A nanobody against RPABC3

The surface our binder covers is a patch of loops and strand edges, where aromatic and aliphatic side chains lie among a few charged ones. It belongs to RPABC3, a subunit shared by eukaryotic RNA polymerases I, II and III. Every structure and outcome here comes from a structural model, so treat them as plausible predictions that nobody has measured.

Here is the target: MAGVLFEDIFNVKDMDPEGKKFDRVSRLHCESESFKMDLILDINSWLYPMELGDKFRLVLATTLREDGCPDSGEYNPMEHEGTRADSFEYVMYGKIYRIEGDEAHNEASRLSAYVSFGGLLMRLQGDANNLHGFEVDQHMYLLMKRLAF

And the starting nanobody, numbered sequentially rather than by an antibody scheme: QVQLVESGGGLVQAGDSLRLACAASGITSSKSAVGWFRQAPGKEREYIARIISSSGKTYYADSVKGRYTISRDNAKNTAYLQMNSLKPEDTANYYCAAVVMDPGLREVDPKEYWGQGTQVTVSS

A model of the two together, with the target as the first chain:
């Protein structure tokens, strides 16, 4: 998909396993359905409540433009017409600050990507082929929509 | 810019009801929530209730469930907190708060906004 770095459906397997650090933030531990990825994700649960067993679609994208063209710093009257975010319930903007080999596995092909969304952490971990295009200092949008299965 | 202004606080007797209002301006995104916290003397700020803008769904802290009701008037951009069966332990400074997400303005991360508070005092 144009402008999409990664996309999958995740299942919430655990929440706040070490207790809550902040009242309005929940740390989700999730597993993907398609690409066997492990996800740790902080969310503002005051705005976007989630529960154990919830499933959600996750899209990581470089741009909110549905055509995949880069967001510009210039005025563009078409940018207010509609974005990829219109189909999603929860959106954050962040930066990849670390990519490293997964110490829990003795395979060079498994990576962990760490992203900060204004202090909220994401760790996405799995086969390096599924993290193709992830680079340190790259910015991205995180988009979530809860699924009713 | 988001601005929150509380009103409706005051002195009441135990068992009375009181309705707080939070006039919220500058919120243009349906990806938002508005709600209430309170802080009693010598205690940390406590979550009370919130309403999710997109769904209208409401959530309550256990300490006030059944006694408080949050609602919203979209035409006035105002959230209301109806407080019934008030107890002396409900005495606190009540703060309106909002969390807003606006992807069209490149400030997509949830941002918190706070009012200045309104005092509620419940005498026995």
């Amino acid at each position: 998909m144009a402008g999409v770095l990664f996309e999958d459906i995740f299942n919430v397997k655990d929440m706040d396993p070490e207790g809550k650090k902040f009242d309005r933030v929940s740390r989700l531990h999730c597993e993907s359905e398609s690409f066997k990825m492990d996800l740790i994700l902080d969310i503002n649960s005051w705005l976007y409540p989630m529960e154990l067993g919830d499933k959600f679609r996750l899209v990581l994208a470089t741009t909110l433009r549905e055509d995949g063209c880069p967001d510009s710093g210039e005025y563009n009257p078409m940018e207010h017409e509609g974005t990829r975010a219109d189909s999603f319930e929860y959106v954050m903007y962040g930066k990849i600050y670390r990519i490293e080999g997964d110490e829990a596995h003795n395979e060079a092909s498994r990576l962990s990507a760490y992203v900060s969304f204004g202090g909220l952490l994401m760790r996405l971990q799995g086969d390096a082929n599924n993290l193709h295009g992830f680079e340190v200092d790259q910015h991205m949008y995180l988009l979530m929509k809860r699924l009713a299965f | 810019q988001v601005q929150l202004v509380e009103s409706g606080g005051g002195l009441v007797q135990a068992g009375d009801s009181l309705r707080l209002a939070c006039a919220a301006s500058g919120i243009t995104s349906s990806k938002s929530a508005v709600g209430w916290f309170r802080q009693a003397p010598g205690k940390e700020r406590e979550y009370i209730a919130r309403i999710i803008s997109s769904s209208g769904k409401t959530y309550y802290a256990d300490s006030v469930k059944g006694r408080y009701t949050i609602s919203r008037d979209n035409a006035k951009n105002t959230a209301y907190l109806q407080m019934n069966s008030l107890k002396p332990e409900d005495t606190a400074n009540y703060y309106c708060a909002a969390v807003v997400m606006d992807p069209g303005l490149r400030e997509v991360d949830p941002k918190e906004y706070w009012g200045q508070g309104t005092q509620v005092t419940v005498s026995s």

Each variant is compared with the working design, the best so far. Substitutions are always in the binder.

We begin with isoleucine 52 to tyrosine and arginine 106 to histidine. Predicted binding is greatly reduced. In CDR2, Ile52 only grazes the target's Trp46 and Leu47, while Arg106 in CDR3 forms a salt bridge with its Asp71 and a hydrogen bond to its Tyr141. Shorter, mostly neutral histidine may not replace that bridge, but the model cannot place this variant reliably.

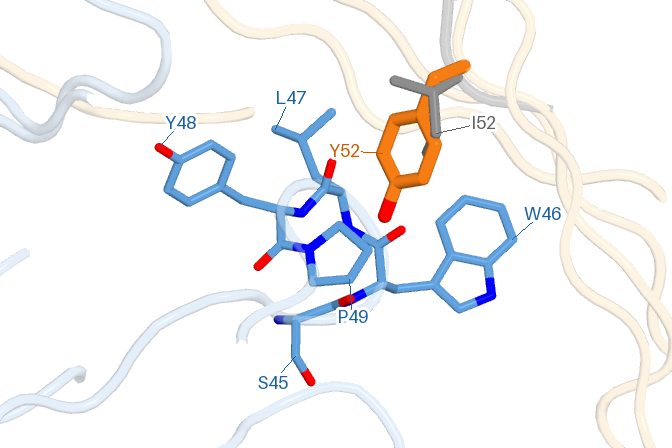
Isoleucine 52 to tyrosine, overlaid on the earlier pose near target Trp46, Leu47 and Pro49, with the old side chain gray, the new one orange and target residues blue. Each close-up shows one of several predicted models, with close polar atoms joined by dashes; the text goes by what most predictions agree on, which may be fewer bonds.

Serine 32 to glycine, glycine 35 to proline and proline 110 to alanine are together expected to hurt badly. The two CDR1 residues hardly meet the target, whereas Pro110 in CDR3 rests against its Asn44, Tyr90 and Met92. No dependable pose emerges. Proline at 35 could disturb the binder's own strand, and alanine offers less surface.

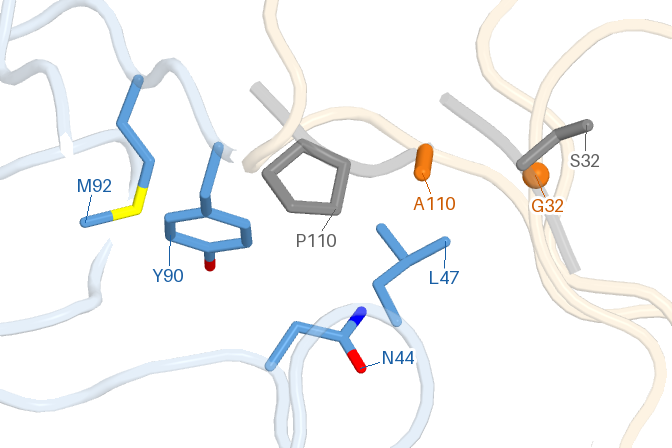
Proline 110 to alanine and serine 32 to glycine, with target Asn44, Leu47, Tyr90 and Met92.

Now take isoleucine 52 to methionine with tyrosine 59 to phenylalanine. The calculation strongly disfavors the pair, and the binder's position becomes uncertain. Tyr59 in CDR2 lies against the target's Pro49, as phenylalanine also could, and Ile52 makes little contact, so the contacts leave this result unexplained.

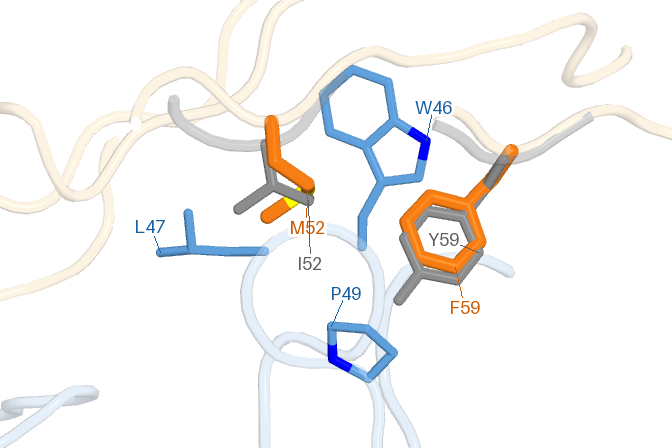
Isoleucine 52 to methionine and tyrosine 59 to phenylalanine, with target Trp46, Leu47 and Pro49.

Lysine 31 to glutamate, alanine 98 to valine and valine 108 to isoleucine are predicted to be very damaging. Lys31 in CDR1 hydrogen-bonds to the backbone of target Phe88 and touches Glu89, which glutamate might repel. In CDR3, Ala98 skims target Trp46 and Val108 nestles against Val91, Met92, Tyr93 and Tyr141, so crowding is also possible. There is no reliable pose to check.

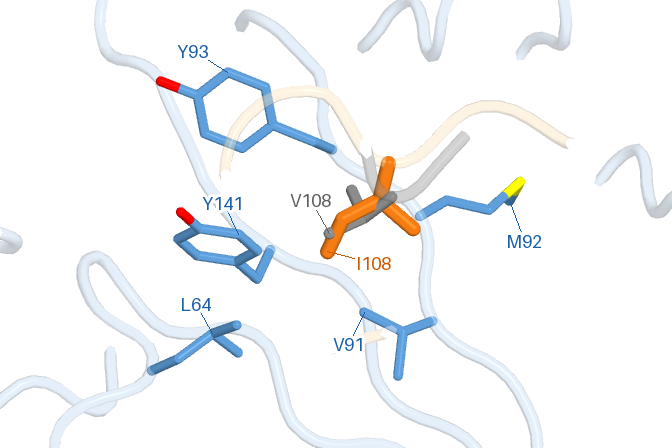
Valine 108 to isoleucine, with target Val91, Met92, Tyr93 and Tyr141.

Next come glycine 35 to isoleucine, proline 110 to isoleucine and glutamate 112 to alanine, computed to be highly unfavorable. Alanine cannot keep the salt bridge from CDR3's Glu112 to target Arg24, and Gly35, close to target Trp46, may lack room for a side chain. Without a trustworthy pose, we cannot apportion the loss.

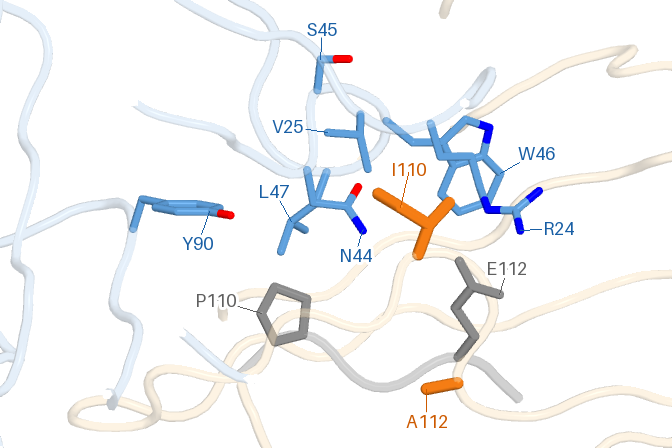
Proline 110 to isoleucine and glutamate 112 to alanine, overlaid on the earlier pose near target Arg24, Asn44 and Tyr90.

With lysine 31 to leucine and glycine 35 to tyrosine, predicted binding falls sharply. The model again fails to settle on an arrangement. Leucine's side chain cannot donate a hydrogen bond to target Phe88, and tyrosine may crowd target Trp46.

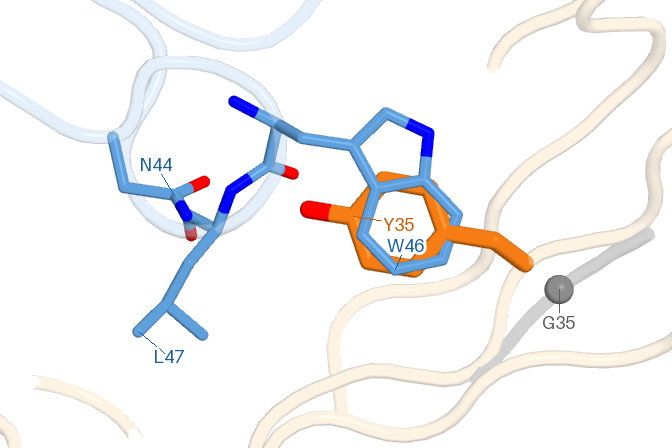
Glycine 35 to tyrosine, overlaid on the earlier pose near target Asn44, Trp46 and Leu47.

Alanine 33 to valine with proline 110 to isoleucine is expected to help greatly, and this becomes the working design. The pose shifts. Ala33 in CDR1 touched target Trp46 and Leu47, and Pro110 touched Asn44, Tyr90 and Met92; now both branched side chains meet Leu47, plausibly a better hydrophobic fit. The binder's Lys31 adds a backbone bond to target Ala85, and its Ser54 reaches Glu89, although Asp109 loses its bond to target Tyr93 and Glu112 its bridge to Arg24. Since Ile110 is accommodated here, its earlier companions become the likelier causes of that variant's loss.

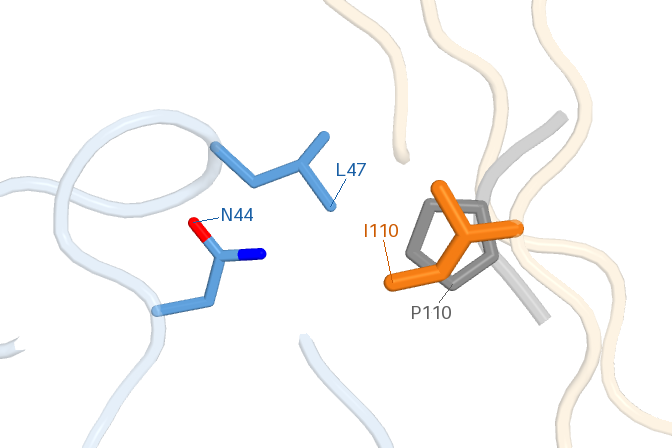
Proline 110 to isoleucine, with the old binder overlaid on the new pose beside target Asn44 and Leu47.

Lysine 31 to aspartate and tyrosine 59 to leucine are strongly disfavored by the calculation. Lys31 now bonds to the backbones of target Ala85 and Phe88. Aspartate is short, cannot donate those bonds and would bring negative charge near Glu89, while leucine removes the ring against target Pro49. These are inferences, as the variant's placement is unresolved.

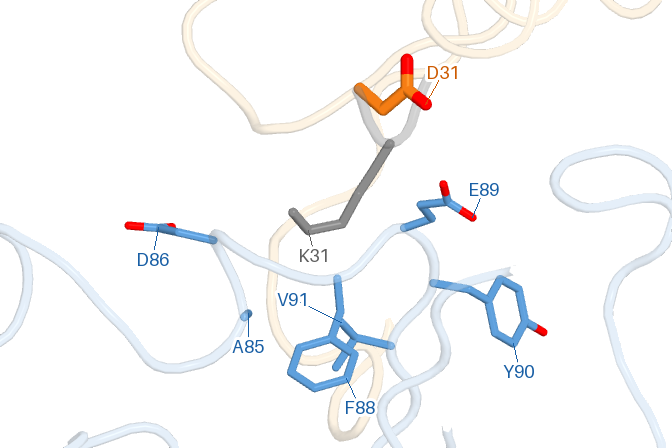
Lysine 31 to aspartate, overlaid on the earlier pose near target Ala85, Phe88 and Glu89.

Within CDR3, valine 99 to isoleucine, leucine 105 to threonine and arginine 106 to tyrosine are expected to hurt considerably. Val99 contacts target Leu47, Leu105 lies on Asp71 and Gly73, and Arg106 now leans on Tyr93 while its backbone bonds to Tyr141. Extra bulk or lost hydrophobic surface might matter, but no credible pose shows which.

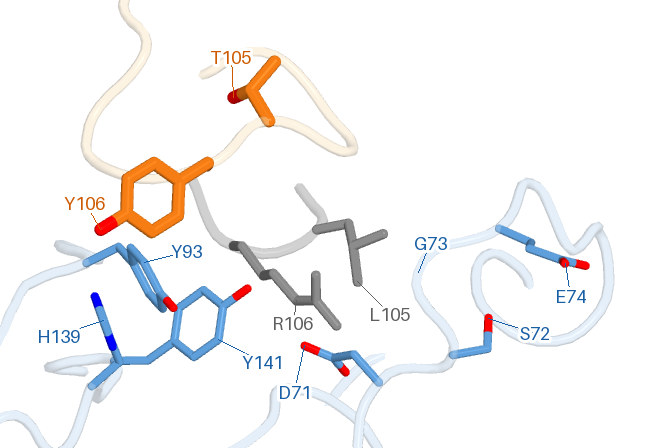
Arginine 106 to tyrosine and leucine 105 to threonine, overlaid on the earlier pose near target Asp71, Gly73, Tyr93 and Tyr141.

Tyrosine 59 to aspartate, arginine 106 to tyrosine and isoleucine 110 to threonine are computed to be very unfavorable. The docking is again uncertain. Polar side chains replace those covering target Pro49 and Leu47, which could account for the loss whatever Tyr106 does.

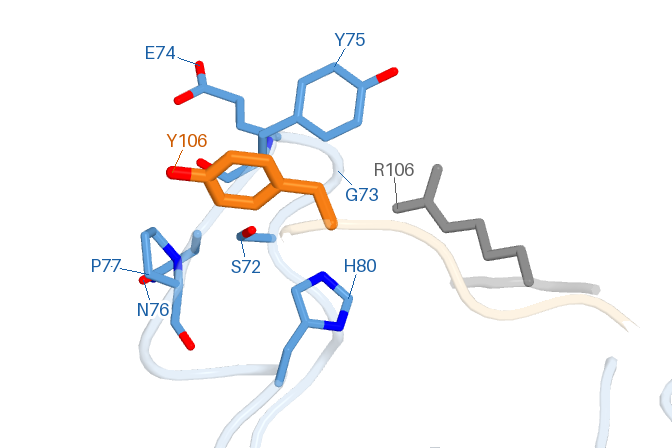
Arginine 106 to tyrosine, overlaid on the earlier pose near target Ser72, Gly73, Glu74 and Tyr75.

For leucine 105 to lysine with glutamate 107 to leucine, predicted binding is much reduced. Lysine might have been expected to suit target Asp71, and Glu107 only brushes target Tyr93 and Tyr141. The model finds no firm placement, and the old contacts give no clear reason.

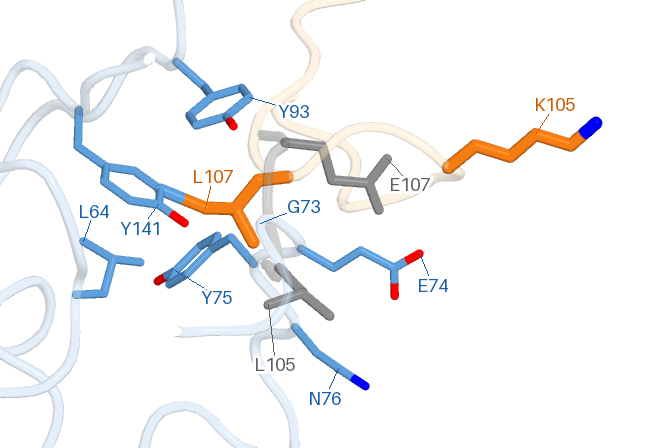
Glutamate 107 to leucine and leucine 105 to lysine, with target Gly73, Tyr93 and Tyr141.

Lysine 31 to arginine with leucine 105 to valine is favored by the calculation, and we carry both forward. Arg31 keeps the bond to target Ala85 and lies against Phe88 instead of bonding to it, staying beside Glu89 and Val91. Val105 holds target Asp71 but gives up Gly73. A broader, still positive group probably suits this acidic edge, though neither substitution is tested alone.

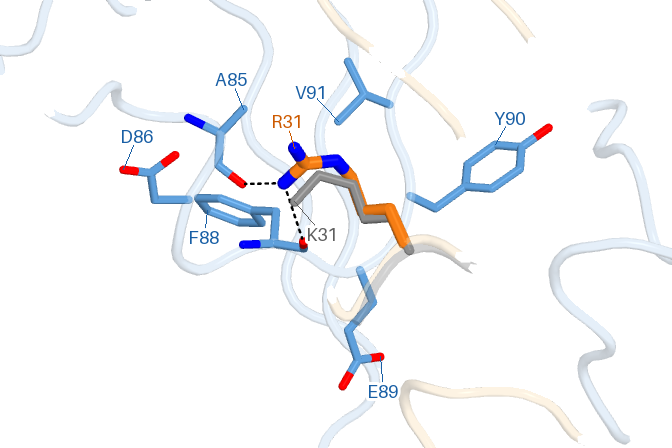
Lysine 31 to arginine, with target Ala85, Phe88, Glu89 and Val91.

Valine 33 to tyrosine and arginine 106 to valine are predicted to be severely damaging. Both positions keep their partners: target Trp46 and Leu47 for 33, Tyr93 and Tyr141 for 106. Elsewhere, the binder's Arg31, Ser54 and Val99 lose contact with target Phe88, Glu89 and Trp46, respectively. Perhaps the large ring pushes its neighbors away.

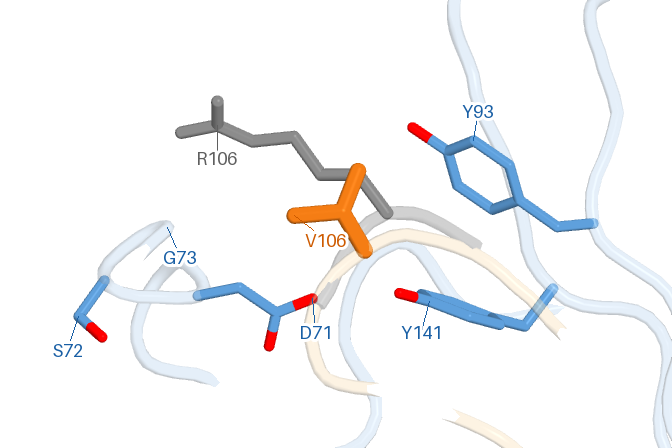
Arginine 106 to valine, with target Asp71, Tyr93 and Tyr141.

Combine isoleucine 52 to glycine, tyrosine 59 to asparagine and isoleucine 110 to methionine, and predicted binding drops steeply. The binder adopts a different pose. Positions 52 and 59 both leave target Pro49, with Asn59 bonding to Glu89 instead, and Met110 only skims Leu47. The new hydrogen bond apparently cannot repay the lost hydrophobic contact.

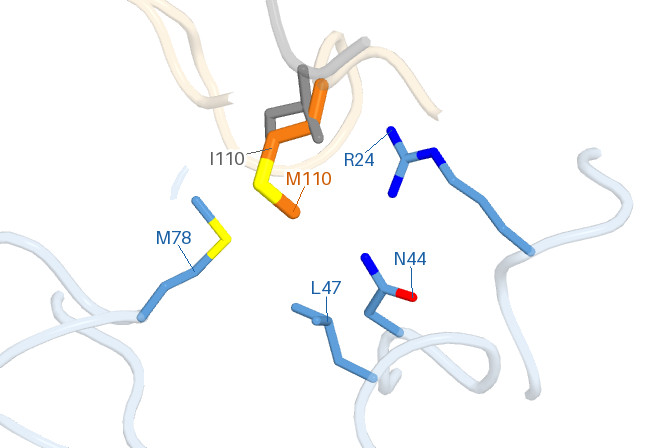
Isoleucine 110 to methionine, with the old binder overlaid on the new pose near target Arg24, Asn44 and Leu47.

Valine 33 to alanine with serine 54 to isoleucine is expected to hurt. Ala33 still meets target Trp46 and Leu47, and Ile54 in CDR2 still meets Glu89. New contacts form with target Phe22 and Ser45, but the binder's Arg31 loses Phe88 and its Val108 loses Tyr141. Alanine may fill its space less well, and isoleucine may be a poor neighbor for a carboxylate.

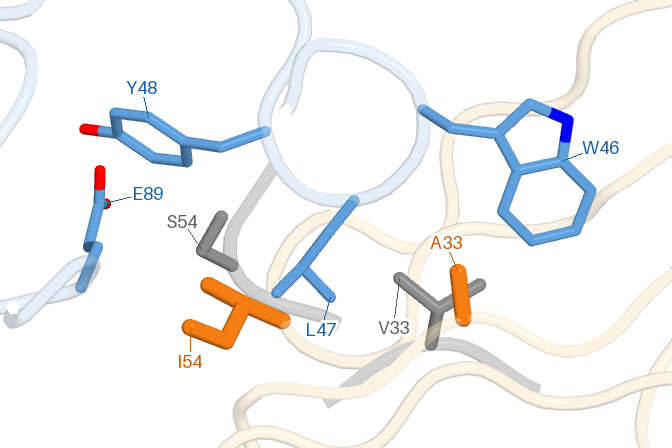
Valine 33 to alanine and serine 54 to isoleucine, with target Trp46, Leu47 and Glu89.

Arginine 106 to glycine and glutamate 107 to glutamine are predicted to be tolerated, with essentially no change, so the working design stays. Gly106 loses target Tyr93 but keeps the backbone bond to Tyr141, and position 107 remains peripheral. The binder's Met101 and Val108 also lose Leu47 and Tyr141, respectively. In this pose, the arginine side chain seems dispensable.

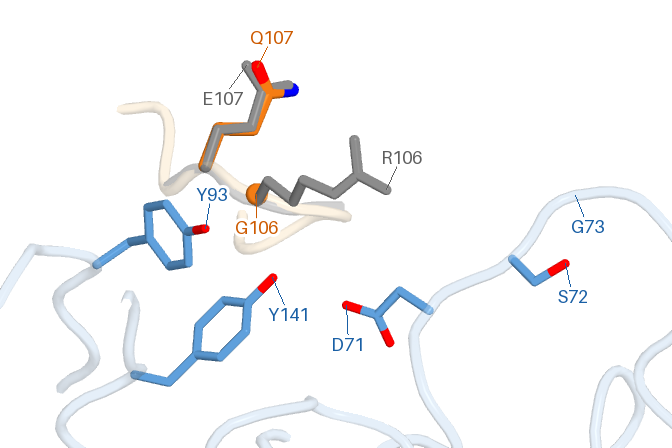
Arginine 106 to glycine and glutamate 107 to glutamine, with target Asp71, Tyr93 and Tyr141.

Serine 32 to tyrosine, serine 53 to tryptophan and proline 103 to valine are predicted to be advantageous, and all are kept. In CDR3, position 103 trades target Leu64 for Val91. Tyr32 just reaches target Leu47, and Trp53 in CDR2, like the serine, has no lasting contact. The binder's Arg50 gains a bond to target Ser45, Ile110 meets Asn44, and Glu112 regains Arg24, while some contacts with Trp46, Phe88 and Glu89 go. The benefit may come from this resettling more than from any one side chain.

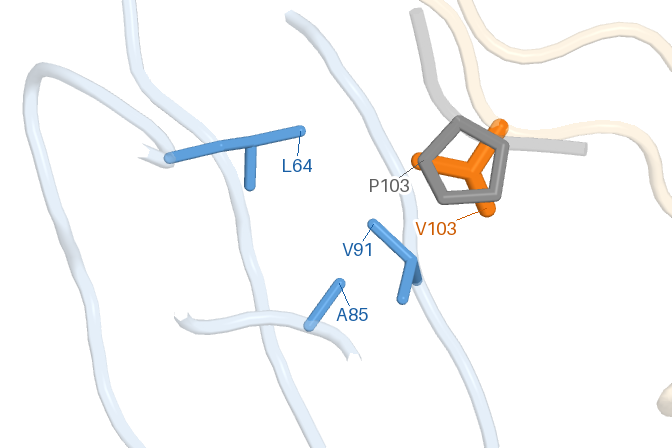
Proline 103 to valine, with target Leu64, Ala85 and Val91.

That is the best design overall, with a confidently modelled interface and predicted binding far above the start: QVQLVESGGGLVQAGDSLRLACAASGITSSRYVVGWFRQAPGKEREYIARIIWSSGKTYYADSVKGRYTISRDNAKNTAYLQMNSLKPEDTANYYCAAVVMDVGVREVDIKEYWGQGTQVTVSS

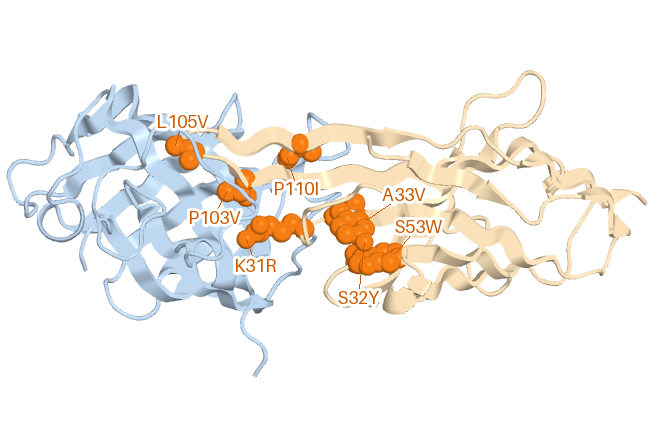
The final complex, target pale blue and binder pale orange, with side chains that differ from the start as orange spheres.

So what does this target want? The predictions favor hydrophobic cover for its Trp46, Leu47 and Pro49: aromatics at binder positions 37, 47 and 59, and medium aliphatic side chains at 33, 52 and 99. Across the target's strand from Tyr90 to Met92, they favor Met101, Val103 and Val108, with Ile110 nearby against Asn44.

Polar anchors complete the modelled interface. The binder's Arg31 and Arg50 bond to target backbone, its Lys57 and Glu112 pair with target Glu51 and Arg24, and position 106 reaches Tyr141 through its own backbone.

The calculations argue against losing the positive side chain at 31, replacing Gly35, putting a large ring at 33, or stripping the cover from Pro49. Because every variant combines substitutions, these are patterns across the predictions, and none is established for a single position.